A nanobody against a ProQ/FinO domain protein

A tryptophan sits on one of the helices that make up most of this binding site, among alanines, leucines and charged residues. The target is a ProQ/FinO domain-containing protein from Methylosinus, and the binder is a nanobody. All structures and binding outcomes here come from computation, and none has been measured.

Target sequence: MAIPESRKIFRNRAIATRVRAILEERFPQAFAPAGAEKKPLKIGIDTDILLAMPELTRRGLACALADYAWGPTYCRHVLAGAARIDLDGAPCGHVSEAEAAYAADRLKLFTKRQRKPGQPEKEAAADG

Starting binder: QVQLVESGGGLVQAGGSLRLSCAASGRTDDIFAMGWFRQAPGKEREFVAAIYLYTDFAYYADSVKGRFTISRDNAKNTVYLQMNSLKPEDTAVYYCAAGTSFGPFPPAENYDYWGQGTQVTVSS

This is the structural model for those sequences.
């Protein structure tokens, strides 16, 4: 039986929440809790996680990492030359100029101006 | 061990539309993101658009924002690029790409698999 696309997205968000909690508990030096300052992660950190926790599915991990890195608490720290961190929080590579431009452009999604005159501007909702 | 097959390219007049498709086969369970790059003659390959397959998270190059839309059908491991309001400067070979590791969308080095490309030609 095929699952509707909207229901798959809802389920994926629930999976992301659950797996992020696991990652925060297991790798606290890499994964900040909701609302806290986040540091850019090592490219390919998902491979390291799966080696350490083979019980996680690639899909669940992909959902969690996408959710972790999408919002403003991550993107604000994706600055050119910034150090990336591995699972132990140690420096492991750097943010490129291209990635920093990408992150800056995404931040605009969370600080859009009001469309109607007289309404206060809103900041984007914090991710988790 | 992932094969990517593009389709939907062709010749179109400026202002027209095309829809590109890219179907992935093989070991597709490892695919995390899919996207499109393009290369015009004598130019470097450039990022166009990409999406995380399990989310609605998509990103576009500035040159195509508002005109191009990337979408996905995860049941078929297929992504689409709807290209509207085409301009002669959109003329290029369009390549589908798939990545199996977490990383940012624009750098080509974050994609492990590439299609052979489909030609898009926009006449003035």
């Amino acid at each position: 039986m095929a699952i509707p696309e909207s229901r798959k997205i809802f389920r994926n968000r629930a999976i992301a929440t659950r797996v992020r909690a696991i990652l925060e508990e297991r790798f606290p030096q890499a994964f900040a809790p909701a609302g806290a300052e986040k540091k850019p992660l090592k490219i390919g950190i998902d491979t390291d996680i799966l080696l350490a926790m083979p019980e996680l599915t690639r899909r669940g991990l992909a959902c969690a990492l996408a959710d972790y890195a999408w919002g403003p608490t991550y993107c604000r720290h994706v600055l050119a030359g910034a150090a990336r961190i591995d699972l132990d929080g140690a420096p492991c590579g750097h943010v490129s100029e291209a990635e920093a431009a990408y992150a800056a452009d995404r931040l605009k999604l969370f600080t859009k101006r009001q469309r109607k005159p007289g309404q206060p501007e809103k900041e984007a909702a914090a991710d988790g | 061990q992932v094969q990517l097959v593009e389709s939907g390219g062709g010749l179109v007049q400026a202002g027209g539309s095309l829809r590109l498709s890219c179907a992935a086969s093989g070991r597709t369970d490892d695919i995390f993101a899919m996207g499109w790059f393009r290369q015009a003659p004598g130019k470097e390959r450039e990022f166009v658009a990409a999406i995380y397959l399990y989310t609605d998270f998509a990103y576009y190059a500035d040159s195509v924002k508002g005109r191009f839309t990337i979408s996905r059908d995860n049941a078929k491991n297929t992504v689409y690029l709807q290209m509207n309001s085409l301009k002669p400067e959109d003329t290029a070979v369009y390549y589908c790409a798939a990545g199996t590791s977490f990383g940012p969308f624009p750098p080509a080095e974050n994609y492990d698999y590439w299609g052979q490309g489909t030609q898009v030609t926009v006449s003035s």

Numbering runs sequentially along each chain and follows no antibody scheme. Mutations are always in the binder, and each design is built on the template, the best design so far.

Q: If S101H and F102W are made in CDR3, does the binder lose grip on the target?

A: No, its predicted grip tightens, and this becomes the template. Binder Trp102 keeps the phenylalanine's hydrogen bonds to the target's Gly44 and Asp46, gives up Ala69, and reaches Leu41, Lys42 and Ile43. Binder His101 settles against target Gly44. The larger rings plausibly cover more surface, though neither earns the credit alone.

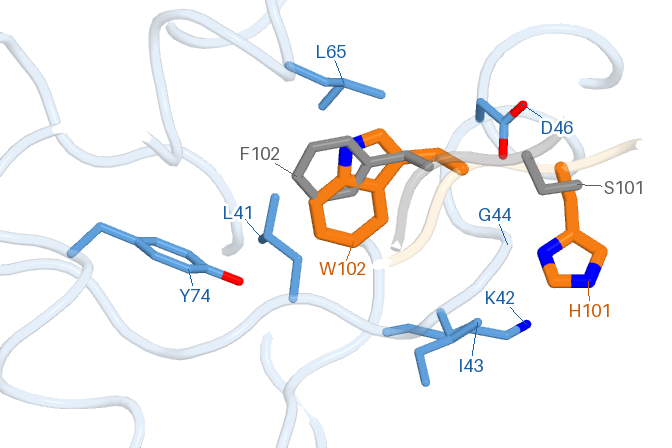
F102W and S101H near target Ile43, Gly44 and Asp46, with old side chains gray, new ones orange and target residues blue. Throughout, dashed lines are the polar contacts of just the one model drawn; only those that persist from model to model count as bonds in the text.

Q: Do W102Y and N110F, both in CDR3, make the binder bind better?

A: No, it is predicted to bind worse. The pose shifts, and the tyrosine lies on the target's Leu65, Ala66 and Ala69, without the tryptophan's backbone hydrogen bonds. Binder Phe110 only grazes target Ile43, where asparagine packs.

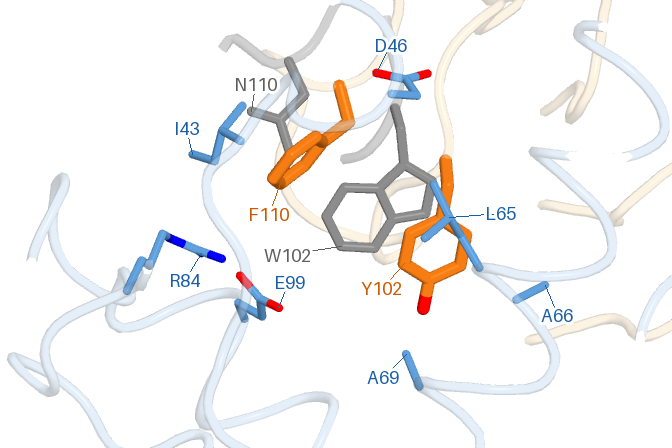
W102Y and N110F near target Ile43, Asp46 and Leu65.

Q: What does W102H alone do to the interaction?

A: It loosens the modelled interaction greatly. Histidine keeps target Leu65 and the hydrogen bond to Asp46, but loses Leu41 through Gly44. This smaller, more polar ring seems unable to fill the tryptophan's space.

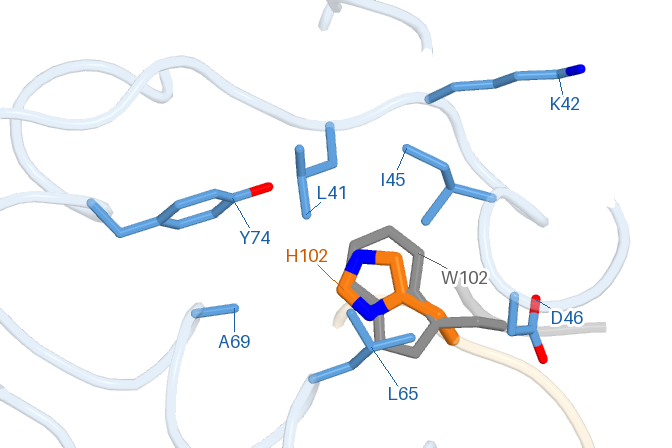
W102H near target Leu41, Lys42, Asp46 and Leu65.

Q: Were the binder to carry W102I and N110V, how would it fare against the template?

A: Likely worse. In a shifted pose, isoleucine moves toward the target's Leu61 and Ala62 and loses the backbone hydrogen bonds, while valine preserves the contact with target Ile43. Being hydrophobic is apparently not enough at binder position 102.

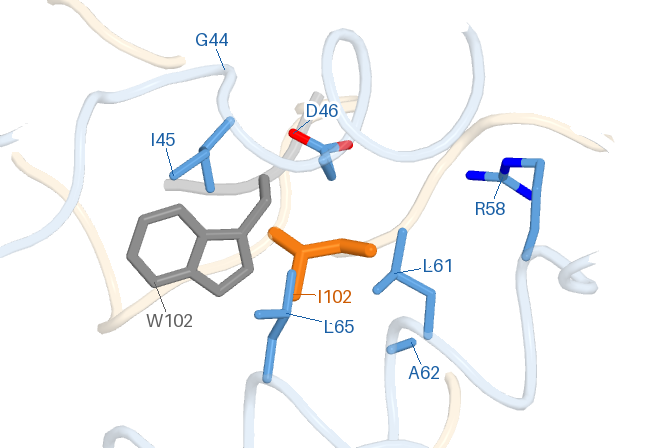
W102I near target Asp46, Leu61, Ala62 and Leu65.

Q: Would P107I, in CDR3, outcompete the template?

A: Yes, the prediction says it would, and it becomes the template. Proline touches only target Glu99, whereas isoleucine also reaches Ala98 and Tyr102. The branched side chain may cover this helix better, although the pose also shifts and CDR2 gains hydrogen bonds to target Asn12 and Arg59.

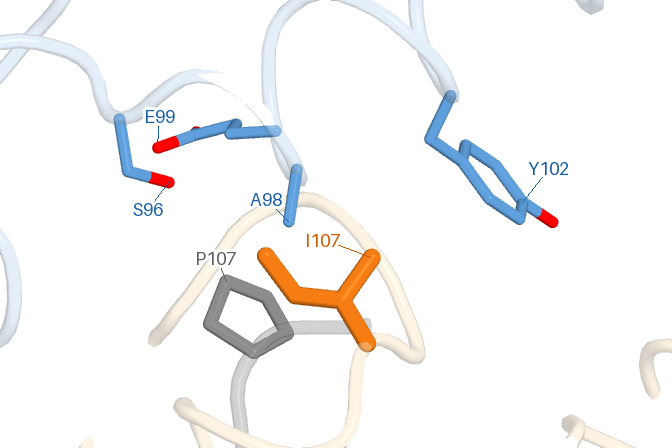
P107I near target Ala98, Glu99 and Tyr102.

Q: With D29E in CDR1, does the binder lose grip?

A: No, its predicted grip stays about the same, so the template stands. Neither acid makes a lasting contact with the target.

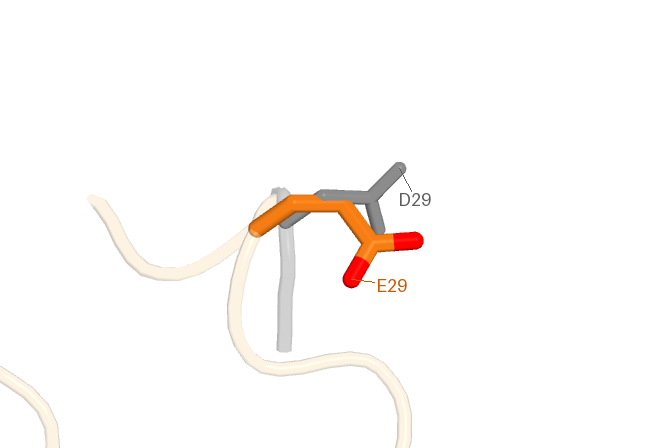
D29E, with no target residue close enough to draw.

Q: Does F32W, in CDR1, make the binder bind better?

A: No, computed binding is about level, and the mutation is set aside. Phenylalanine rests on target Ala62, while tryptophan adds Leu61 and a hydrogen bond to Asp46. The contacts do not explain why this brings no gain.

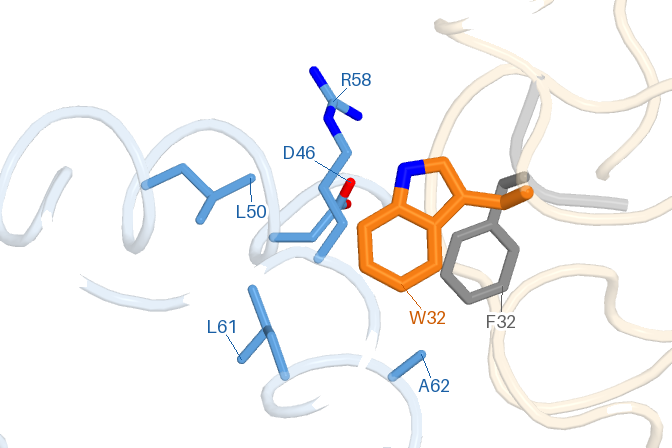
F32W near target Asp46, Leu61 and Ala62.

Q: What do D29E, D30S and A33I in CDR1, with F57S in CDR2, do to the interaction?

A: They tighten it in the model, and all four enter the template. Binder position 30 loses its salt bridge to target Arg58, and position 57 leaves Asn12 and Ala66. Binder Glu29 merely brushes that arginine, and Ile33 makes no steady contact. These contacts leave the gain unexplained.

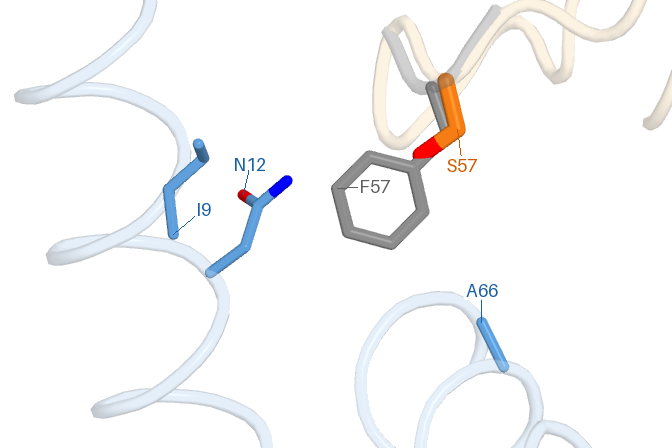
F57S near target Ile9, Asn12 and Ala66.

Q: Were the binder to carry Y54N, T55E and Y59F in CDR2, plus F105M in CDR3, how would it fare?

A: Likely far worse than the template. The pose shifts, binder position 54 lets go of target Arg58 and Arg59, position 55 loses its hydrogen bond to Asn12, and position 59 leaves Trp70. Methionine keeps target Glu99 and Tyr102 but misses the phenylalanine's contacts with Cys75, Val78, Ala103 and Arg106. Any of these losses could contribute.

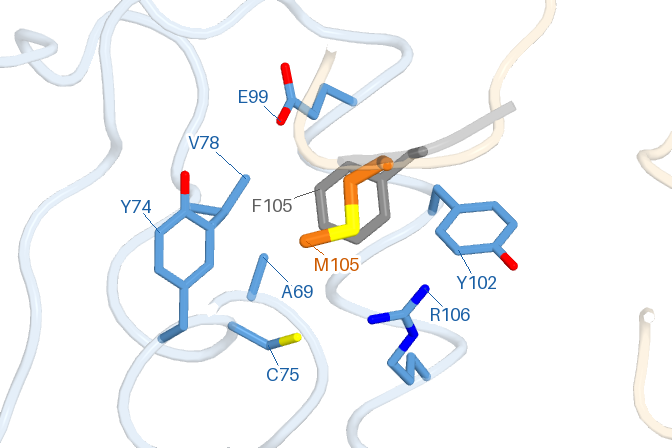
F105M near target Cys75, Val78, Glu99 and Tyr102.

Q: Would F32W, paired with A58T in CDR2, outcompete the template?

A: Yes, by prediction it would, and both are carried forward. Binder Phe32 has no steady contact in this template, whereas tryptophan hydrogen-bonds to target Asp46 and packs against Arg58, Leu61 and Ala62. Binder position 58 stays off the target, and Trp102 loses its bond to target Gly44. Since F32W is neutral earlier, the gain may depend on the changed background or on A58T.

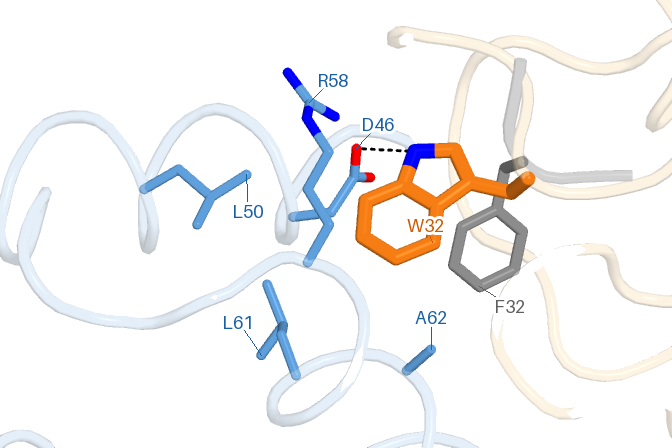
F32W near target Asp46, Arg58, Leu61 and Ala62.

Q: With T55L and T58R in CDR2, does the binder lose grip?

A: No, the modelled grip is about the same, and the template stays. Leucine keeps target Ala62 and Cys63 and gains Trp70, but loses the hydrogen bond to Asn12, perhaps an even trade. The new arginine finds no steady partner.

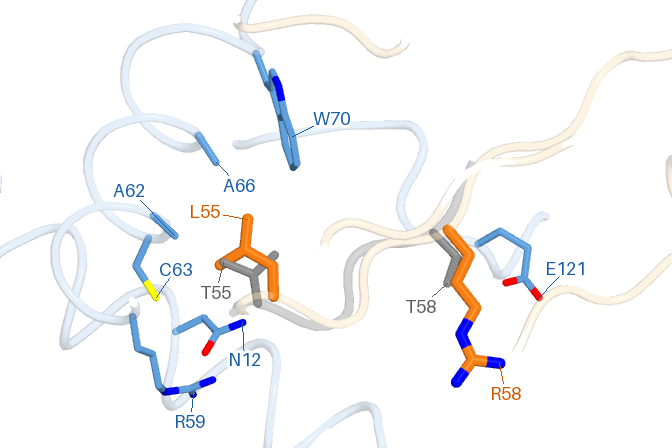
T55L and T58R near target Asn12, Ala62, Cys63 and Trp70.

Q: Do Y54L in CDR2 and W102I, F105I and P106Y in CDR3 make the binder bind better?

A: No, it is predicted to bind far worse. The design has no reliable pose, so its new contacts cannot be read. It removes aromatic rings that lie against target Arg58, Leu65 and Tyr102, which may strip too much support at once.

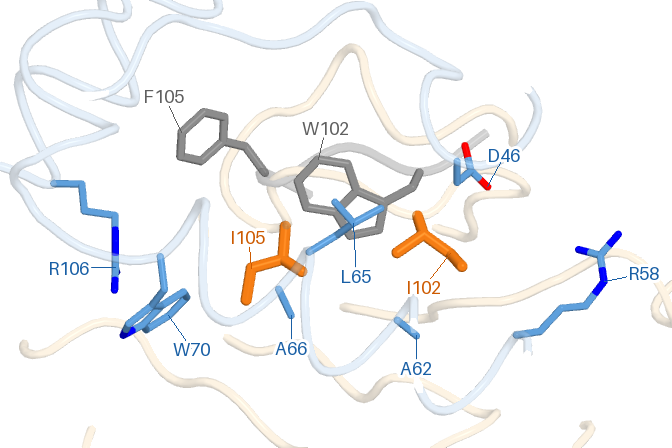
W102I and F105I near target Asp46, Leu65 and Arg106.

Q: What does G103S, in CDR3, do to the interaction?

A: It tightens the predicted interaction and joins the template. Glycine makes no steady contact, and serine only skims target Glu99. That explains little, though replacing a flexible glycine might steady the loop.

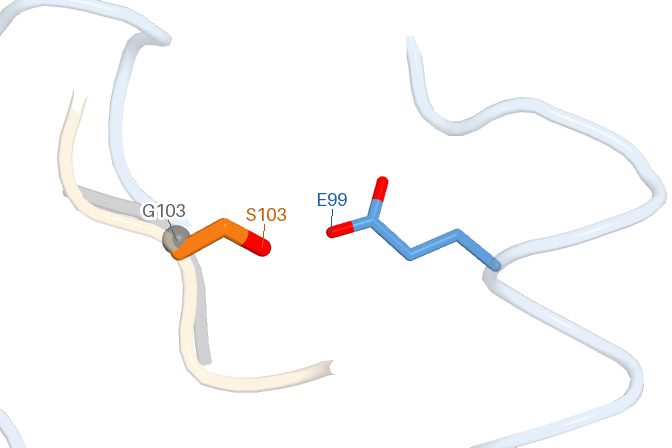
G103S near target Glu99.

Q: Were the binder to carry S103R, how would it fare against the template?

A: Likely on par, so serine stays. Arginine packs against target Ile43 and forms a salt bridge with Glu99, but also approaches Arg84. Attraction and repulsion may cancel.

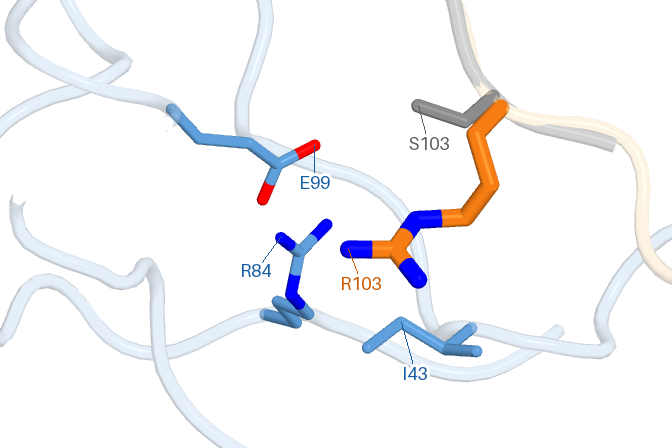
S103R near target Ile43, Arg84 and Glu99.

Q: Would E29D in CDR1, Y54Q and T55L in CDR2, and P104E in CDR3 outcompete the template?

A: No, this design is expected to lose. Binder position 29 gives up a hydrogen bond to target Arg58, and position 55 again trades Asn12 for Trp70, while glutamine preserves the tyrosine's contacts. Binder Glu104 leaves target Ala69 and gains polar bonds to Trp70, Tyr74 and Arg84, but sits near the like-charged Glu99. Burying that charge may be costly, though no mutation is isolated.

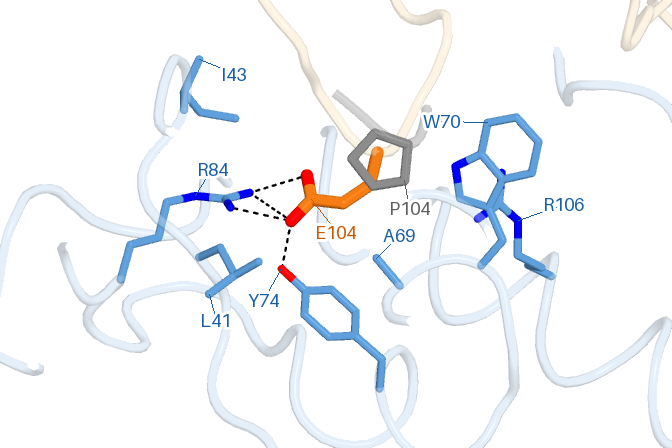
P104E near target Trp70, Tyr74, Arg84 and Arg106.

The best design overall is the template completed by G103S, which also carries D29E, D30S, F32W, A33I, F57S, A58T, S101H, F102W and P107I. It is predicted to bind far better than the start, with a confidently modelled interface.

Final binder: QVQLVESGGGLVQAGGSLRLSCAASGRTESIWIMGWFRQAPGKEREFVAAIYLYTDSTYYADSVKGRFTISRDNAKNTVYLQMNSLKPEDTAVYYCAAGTHWSPFPIAENYDYWGQGTQVTVSS

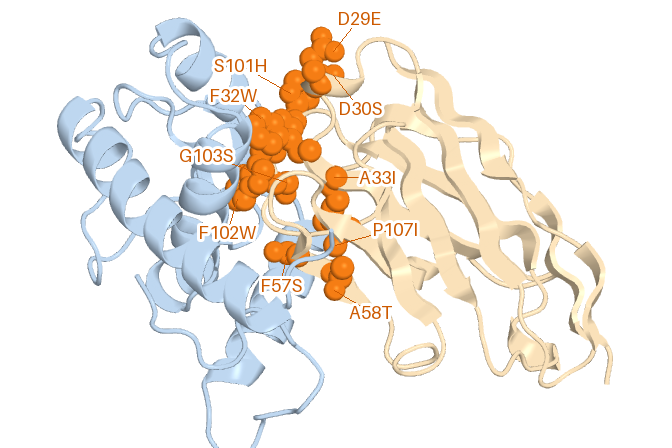
The final complex, with the target pale blue, the binder pale orange and side chains that differ from the start as orange spheres.

The predictions favor broad side chains laid against this target's helices. The clearest case is tryptophan at binder position 102, against target Asp46, Leu65 and Ala69. Isoleucine at binder position 107 suits the helix bearing target Tyr102, alongside the binder's Phe105 and Pro106. At binder position 103, serine is preferred to glycine, and arginine adds nothing.

The favored design also sets binder Trp32 against target Asp46 and Leu61, Tyr54 against Arg58 and Arg59, and Thr55 by Asn12, though the evidence for each is less direct. The predictions argue against shrinking binder Trp102 or replacing several contacting aromatics together. They also counsel caution with charges near target Glu99 and Arg84, where a side chain that pairs with one can be repelled by the other.